# Substitutions in a minibinder against a PilZ domain-containing protein

A glutamate set among leucines and valines, with an arginine close by on the same strand, marks the site considered here. The target is a PilZ domain-containing protein from Halomonadaceae, and the binder is an 82-residue helical miniprotein that meets it with helices 1 and 3. All structures and binding effects described here are computed predictions, not measurements.

Target sequence: MTGTWKPEDGEQRDEYRIAGRIVADLQVADGVGDEPPRWLRCRTRDISASGLSVTADEPVVEGALLNLKVTVDDSAVHSLLTEVRSCREWADGFWRVGLAVLDTGDDSLPAWKETVAILLEA

Starting binder sequence: QRSPIRRFFQKLKAAFNFLRRNVGSPDFESIVEAAKRYFISILYYFFDSGIIDADEFYRLRRLLLRALSNVQNERERAKAAQ

Computed backbone of the complex, before any changes:
């Protein structure tokens, strides 16, 4: 028996509703030295207390440490440090990216966890 | 206050990005080893000073080693491509 199924339709429907409330910008290039900062707008597909799954229109390096800015309901902003845990081609020209939110010892992770709890209970 | 751990992550991110920009450097391997020694010594200092406990030390060391391994893998892929 497979025993490790992914979530049901109900959870996927909640995912779509939540994705419309979230704008995710992933910093794919820092602005240190001669290189200007570059942010990649991603579509959020799934969120949790520890991470996000997003769709990007360019690949990112697995294991990269990237800043993530998440804007919720066009108002609340979360600045998070993430690790790229996976990057797989989803469709031609699009990649599904798994991001783990790192615990940097400040308020960023607790604040994110509170926001996720609110979003998933709504 | 979580300043030392936050600064550790800021430095690690900066080092990671520097290494990614320099995967073609003939000095790459020695730079990676120097970065590894530097960050590991910081983790030992944090542990000895009580800033982190054993579980946090293990978690941070694993993250550090994984980040450096990922940069080395990126270099290997770049070499295999050309």
């Amino acid at each position: 028996m497979t025993g490790t199924w992914k979530p049901e339709d109900g959870e996927q429907r909640d995912e779509y509703r939540i994705a419309g409330r979230i704008v995710a910008d992933l910093q794919v290039a820092d602005g240190v030295g001669d290189e200007p900062p570059r942010w990649l707008r991603c579509r959020t597909r799934d969120i949790s207390a520890s991470g996000l799954s997003v769709t990007a229109d360019e690949p990112v390096v697995e294991g990269a440490l990237l800043n993530l800015k998440v804007t919720v309901d066009d108002s609340a902003v979360h600045s998070l440090l993430t690790e790229v845990r996976s990057c797989r081609e989803w469709a031609d020209g699009f990649w599904r990216v798994g991001l783990a939110v790192l615990d940097t010892g400040d308020d960023s992770l607790p604040a994110w966890k509170e926001t996720v709890a609110i979003l998933l209970e709504a | 206050q979580r300043s030392p751990i936050r600064r550790f992550f800021q430095k690690l991110k900066a080092a990671f990005n520097f290494l990614r920009r320099n995967v073609g450097s003939p000095d790459f391997e020695s730079i990676v080893e120097a970065a590894k020694r530097y960050f590991i010594s910081i983790l030992y200092y944090f542990f000895d000073s009580g800033i982190i406990d054993a579980d946090e030390f293990y978690r941070l060391r694993r993250l550090l080693l994984r980040a450096l391994s990922n940069v080395q893998n990126e270099r290997e892929r770049a070499k295999a491509a050309q």

Every substitution is in the binder. Each mutant is made from, and compared with, the incumbent, meaning the best design so far.

## Contacts around the rim of the site

The first mutant changes arginine 6 to tyrosine in helix 1, where the arginine forms a salt bridge with target Asp106. Predicted binding is about the same, and the starting design remains the incumbent. The mutant cannot be placed reliably on the target, but the tie suggests that this bridge is dispensable in the starting design.

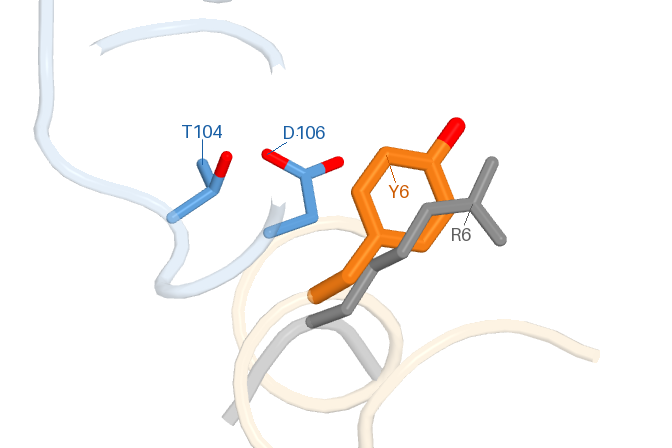
Arginine 6 to tyrosine near target Thr104 and Asp106, with the old side chain gray, the new one orange and target residues blue. Only one of the repeated predictions is pictured each time, with dashes for its possible hydrogen bonds; a bond that most other predictions lack is treated as absent in the text.

Arginine 6 to histidine, at the same salt bridge, is paired with glutamate 74 to leucine, where helix 3 rests on target Val61. Binding is expected to stay level, and neither substitution is kept. His6 only grazes target Thr104 and Asp106, while Leu74 retains the valine contact. Binder Lys13 also loses its salt bridge to target Asp30 and its contact with target Leu66. The contacts do not explain why these losses carry no evident cost.

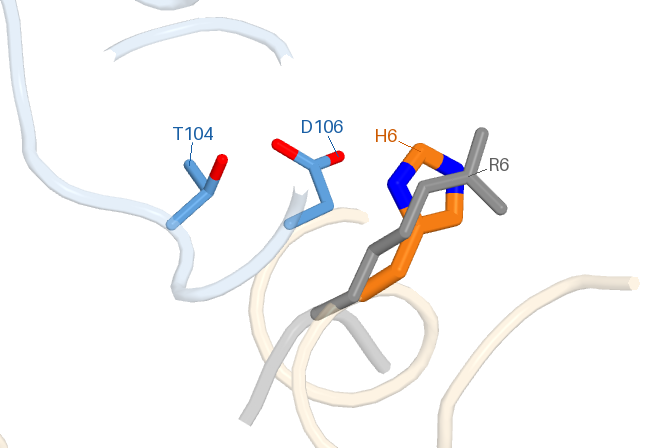
Arginine 6 to histidine beside target Thr104 and Asp106.

Leucine 63 to valine shortens a helix 3 side chain that lies against target Leu102. The mutant is expected to bind about as well as the incumbent and is not adopted. Its position on the target is uncertain, leaving the valine's contacts unknown.

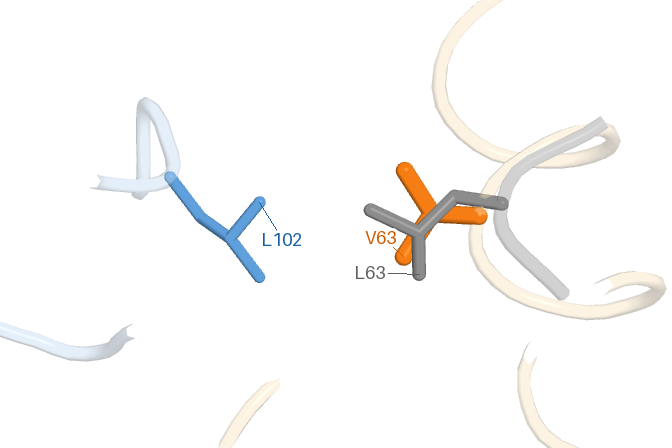
Leucine 63 to valine beside target Leu102.

Glutamate 74 to alanine trims the side chain that meets target Val61. Predicted binding hardly moves, so the incumbent stays. Ala74 makes no consistent contact, and binder Lys13 leaves target Leu66. With both alanine and leucine tolerated, position 74 probably contributes little.

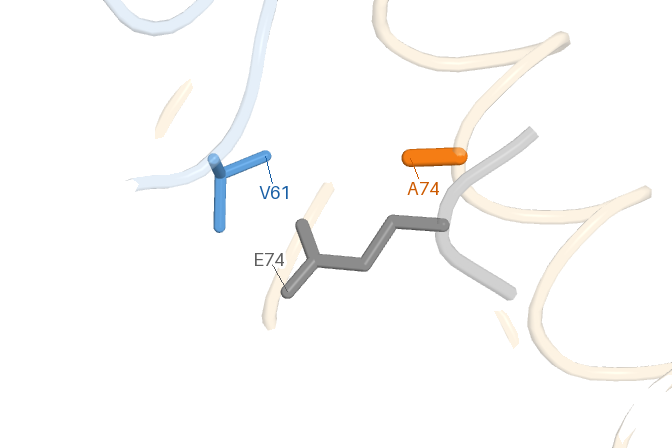
Glutamate 74 to alanine beside target Val61.

Arginine 21 to alanine in helix 1 comes with arginine 59 to phenylalanine in helix 3. These arginines just brush target Val32 and Asp103, respectively. The pair is predicted to weaken binding and is discarded. No dependable complex emerges. Removing positive charge near an acidic surface may matter even without close contact, though neither substitution can be singled out.

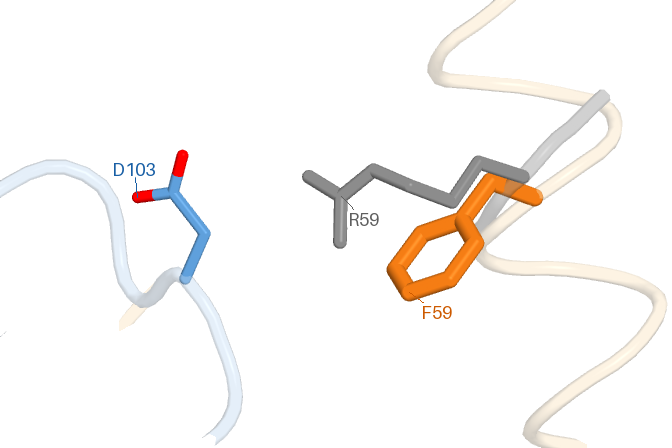
Arginine 59 to phenylalanine beside target Asp103.

Isoleucine 5 to serine alters the start of helix 1, where the isoleucine leans on Thr104 in a target loop. This mutant is expected to be a weaker binder, and Ile5 stays. Its contacts are unresolved, but a small polar serine plausibly offers too little nonpolar surface to that loop.

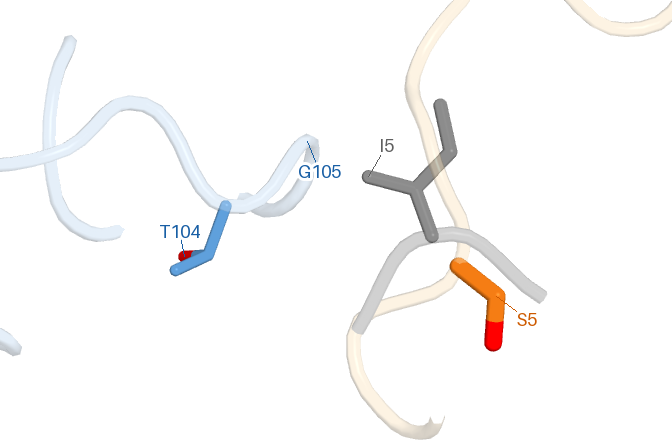
Isoleucine 5 to serine, overlaid on the incumbent's pose, with target Thr104 and Gly105.

## The strand face and its flanking charges

Phenylalanine 16 to tyrosine and arginine 20 to tyrosine change successive turns of helix 1. The phenylalanine covers target Gly63 and Ala64, and the arginine lies along target Val61. Together the substitutions are predicted to weaken binding, and both are dropped. With no trustworthy arrangement to inspect, a poorly accommodated hydroxyl at position 16 and lost charge at position 20 both remain possible causes.

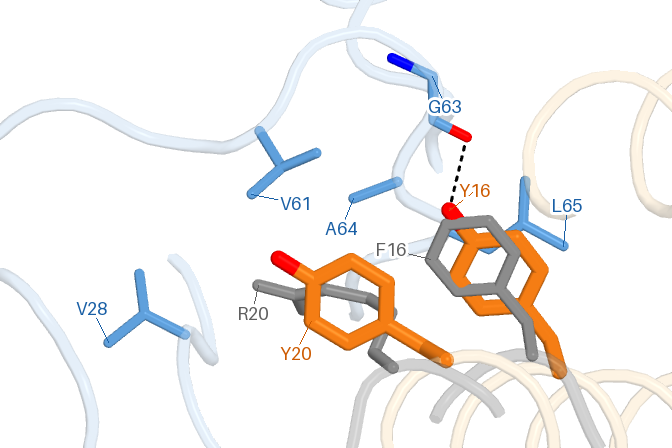
Phenylalanine 16 to tyrosine and arginine 20 to tyrosine, with target Val28, Val61, Gly63, Ala64 and Leu65.

Serine 3 to threonine affects a loop residue with no regular target contact, while phenylalanine 9 to tyrosine affects a helix 1 ring seated on target Leu81, Leu102 and Thr104. The resulting mutant is expected to be a stronger binder and becomes the incumbent. Tyr9 keeps the same partners, Thr3 makes no lasting contact, and binder Asn70 now reaches target Glu62. Tyrosine may suit a spot where leucines border a polar loop, but its effect cannot be separated from that of the threonine.

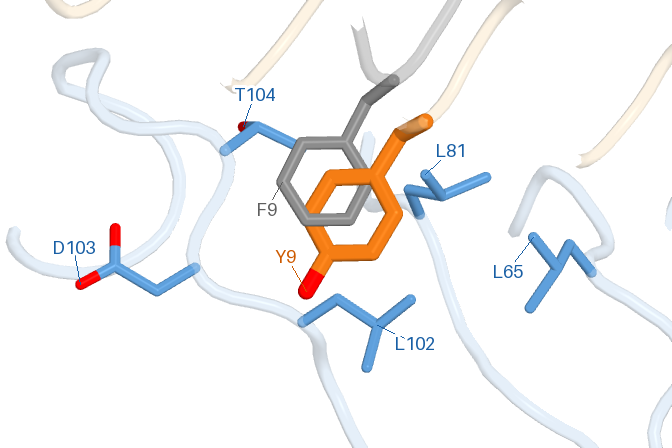
Phenylalanine 9 to tyrosine among target Leu65, Leu81, Leu102, Asp103 and Thr104.

Arginine 66 to leucine replaces a helix 3 residue that forms a salt bridge with target Glu83 and lies against the similarly charged target Arg85. The substitution is predicted to weaken binding greatly and is rejected. The leucine's placement is uncertain. Pairing with the glutamate is probably worth more than any relief from repulsion between the arginines.

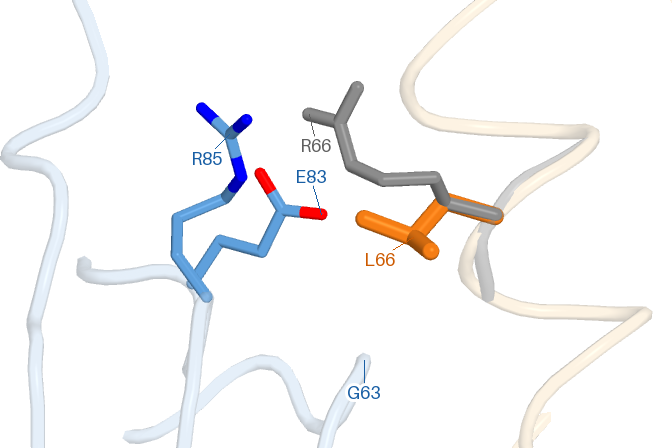
Arginine 66 to leucine, overlaid on the incumbent's pose, with target Gly63, Glu83 and Arg85.

Arginine 6 to asparagine is combined with lysine 13 to glutamate in helix 1. In this incumbent, Arg6 hydrogen bonds to target Thr104 and pairs with target Asp106, while Lys13 bridges to target Asp30 and rests on target Leu65. A much weaker binder is expected, so the incumbent stands. No reliable complex is obtained. A glutamate facing an aspartate would turn attraction into repulsion, although losing the arginine may also contribute.

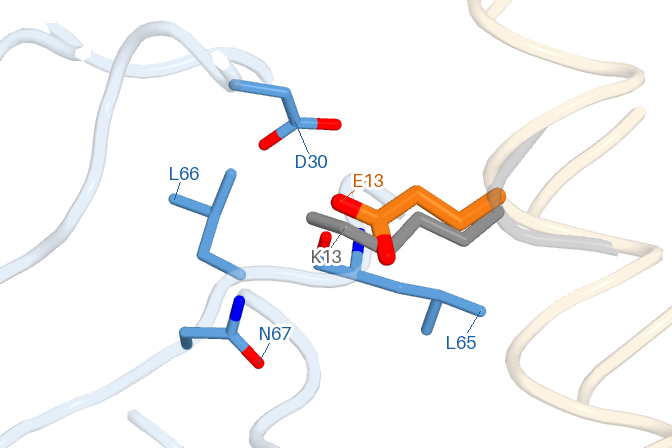
Lysine 13 to glutamate, overlaid on the incumbent's pose, with target Asp30, Leu65, Leu66 and Asn67.

Arginine 6 to isoleucine changes the same partner of target Thr104 and Asp106, this time alongside leucine 12 to methionine, where helix 1 meets target Leu65. These substitutions are predicted to weaken binding sharply, and neither carries forward. The new contacts cannot be assigned. The cost could come from lost polar contacts, from exchanging a compact leucine for a more flexible chain, or from both.

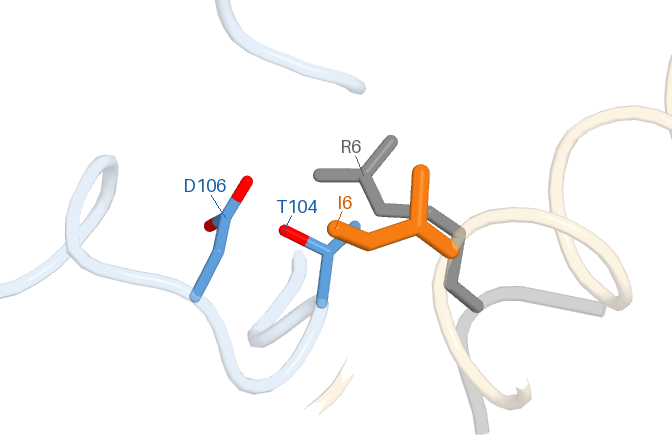
Arginine 6 to isoleucine beside target Thr104 and Asp106.

Arginine 20 to glutamate reverses a charge next to target Val61. It accompanies asparagine 70 to phenylalanine in helix 3, where the asparagine hydrogen bonds to the backbone of target Glu62 and touches both that residue and target Gly63. The mutant is expected to be a weaker binder and is set aside. Its binding geometry is unclear, but the ring may crowd the target backbone, and the acidic surface may repel the added glutamate.

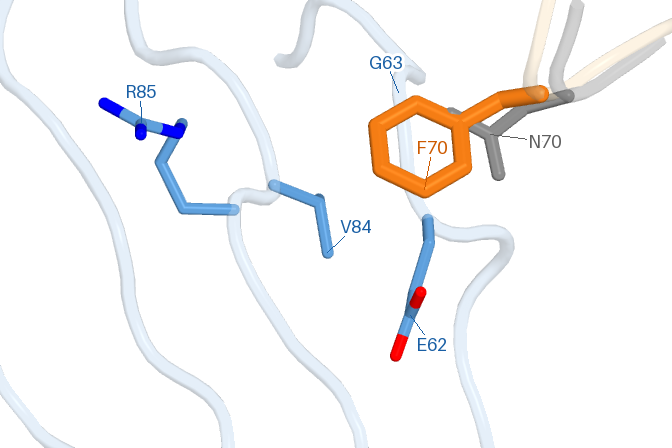
Asparagine 70 to phenylalanine near target Glu62, Gly63, Val84 and Arg85.

## The leucine patch and its surroundings

Leucine 63 to valine recurs, now in a binder carrying Thr3 and Tyr9, where the leucine contacts target Glu83 as well as Leu102. Here it is predicted to strengthen binding greatly, and the mutant becomes the incumbent. Val63 only skims target Leu65, Glu83 and Leu102, but packing appears elsewhere: binder Thr3 against target Asp106, binder Arg6 against target Thr104, and binder Phe16 against target Val61. The smaller side chain may let the binder settle more closely. Its earlier neutral result suggests that the benefit depends on the surrounding sequence.

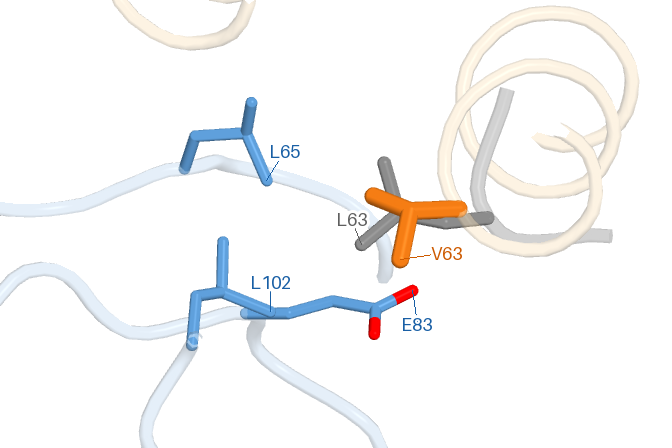
Leucine 63 to valine with target Leu65, Glu83 and Leu102.

Leucine 12 to alanine cuts back the helix 1 side chain resting on target Leu65. The prediction is a far weaker binder, so Leu12 is retained. Ala12 has no persistent partner. Binder Phe16 shifts from target Val61 and Gly63 onto Leu65, and binder Lys13 loses a hydrogen bond to that leucine's backbone. A new hydrogen bond from binder Arg6 to target Ser108 and contact between binder Glu74 and target Val61 apparently do not compensate. Leu12 probably both covers hydrophobic surface and keeps its neighbors in register.

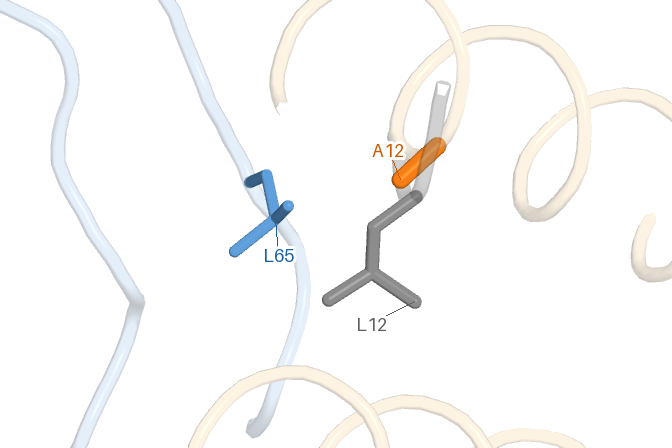
Leucine 12 to alanine beside target Leu65.

Isoleucine 5 to threonine and asparagine 70 to glycine replace residues touching target Thr104 and Gly63, respectively. The combination is predicted to strengthen binding, and both substitutions enter the incumbent. Thr5 preserves the loop contact, while Gly70 lightly touches target Val61 and Glu62. Binder Val63 now packs against target Glu83 and binder Glu74 against target Val61, although binder Lys13 loses its hydrogen bond to the backbone of target Leu65. Unlike serine, threonine keeps isoleucine's branching and a methyl group, and glycine may give helix 3 more room. Either could account for the gain.

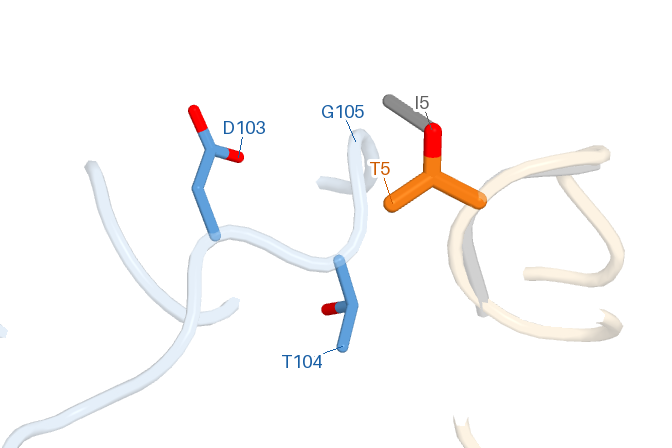
Isoleucine 5 to threonine beside target Asp103, Thr104 and Gly105.

Phenylalanine 16 to aspartate is joined by arginine 66 to lysine. The ring spans target Val61, Gly63 and Ala64, and the arginine pairs with target Glu83 while lying against target Arg85. This mutant is expected to be a much weaker binder and is not kept. It has no well-defined position on the target. Aspartate seems a poor cover for a nonpolar patch, and lysine may lack arginine's reach despite sharing its charge, but their separate effects are unknown.

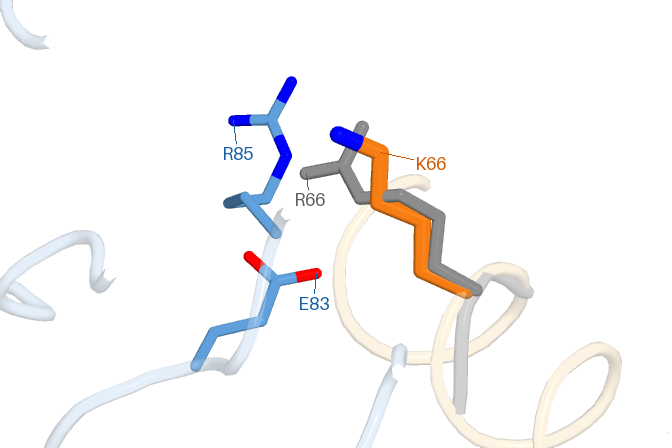
Arginine 66 to lysine, overlaid on the incumbent's pose, with target Glu83 and Arg85.

Tyrosine 9 to lysine replaces the ring that now sits on target Leu65, Leu81 and Leu102. The substitution is predicted to weaken binding severely, leaving the incumbent in place. Although the lysine's contacts are undetermined, a flexible, charged chain is probably a poor substitute for a broad aromatic surface among leucines.

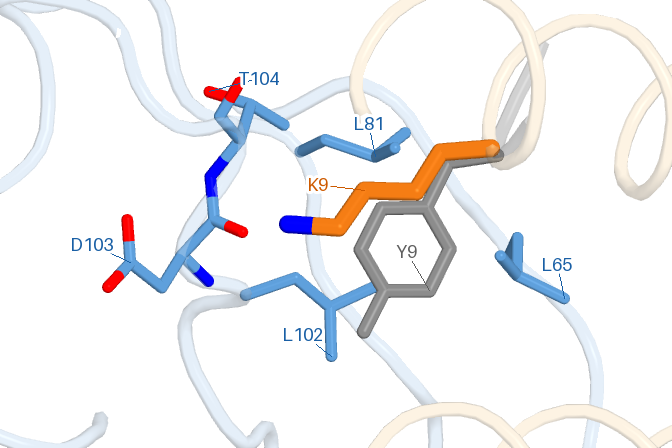
Tyrosine 9 to lysine, overlaid on the incumbent's pose, with target Leu65, Leu81, Leu102, Asp103 and Thr104.

## The whole interface

The best design overall carries serine 3 to threonine, isoleucine 5 to threonine, phenylalanine 9 to tyrosine, leucine 63 to valine and asparagine 70 to glycine. It is expected to be a far stronger binder than the starting design, and its interface is modelled with confidence.

Final binder sequence: QRTPTRRFYQKLKAAFNFLRRNVGSPDFESIVEAAKRYFISILYYFFDSGIIDADEFYRLRRVLLRALSGVQNERERAKAAQ

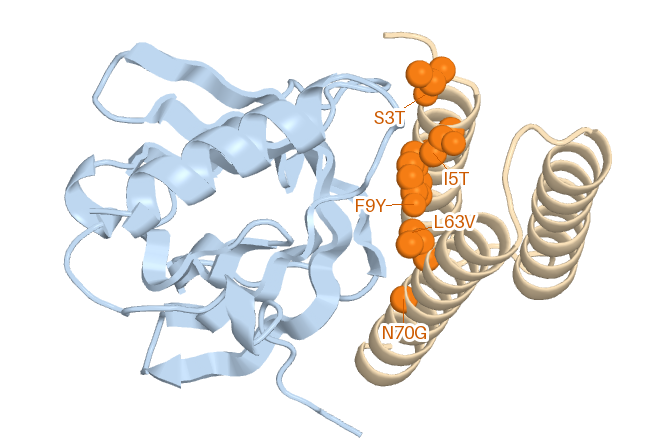
The final complex, with the target pale blue, the binder pale orange and side chains that differ from the start as orange spheres.

The predictions favor a binder whose helix 1 covers the target's nonpolar strand surface. This means an aromatic ring at position 9 over the leucine patch, leucine at position 12 against target Leu65, and probably phenylalanine at position 16 over target Val61, Gly63 and Ala64. Around this core they favor positive residues facing target acids, most clearly binder Arg66 opposite target Glu83. Binder Lys13 and Arg6 pair with target Asp30 and Asp106, though the evidence for keeping them comes from double mutants, and Arg6 is replaceable in the starting design.

Compact residues are favored at the margins: threonine at binder position 5 together with glycine at 70, and valine at 63 once Thr3 and Tyr9 are present. Position 74 appears permissive. The changes to avoid are lysine at 9, alanine at 12, serine at 5 and leucine at 66. Less certainly, the predictions also disfavor acidic residues at binder positions 13, 16 and 20, and a bulky ring at 70.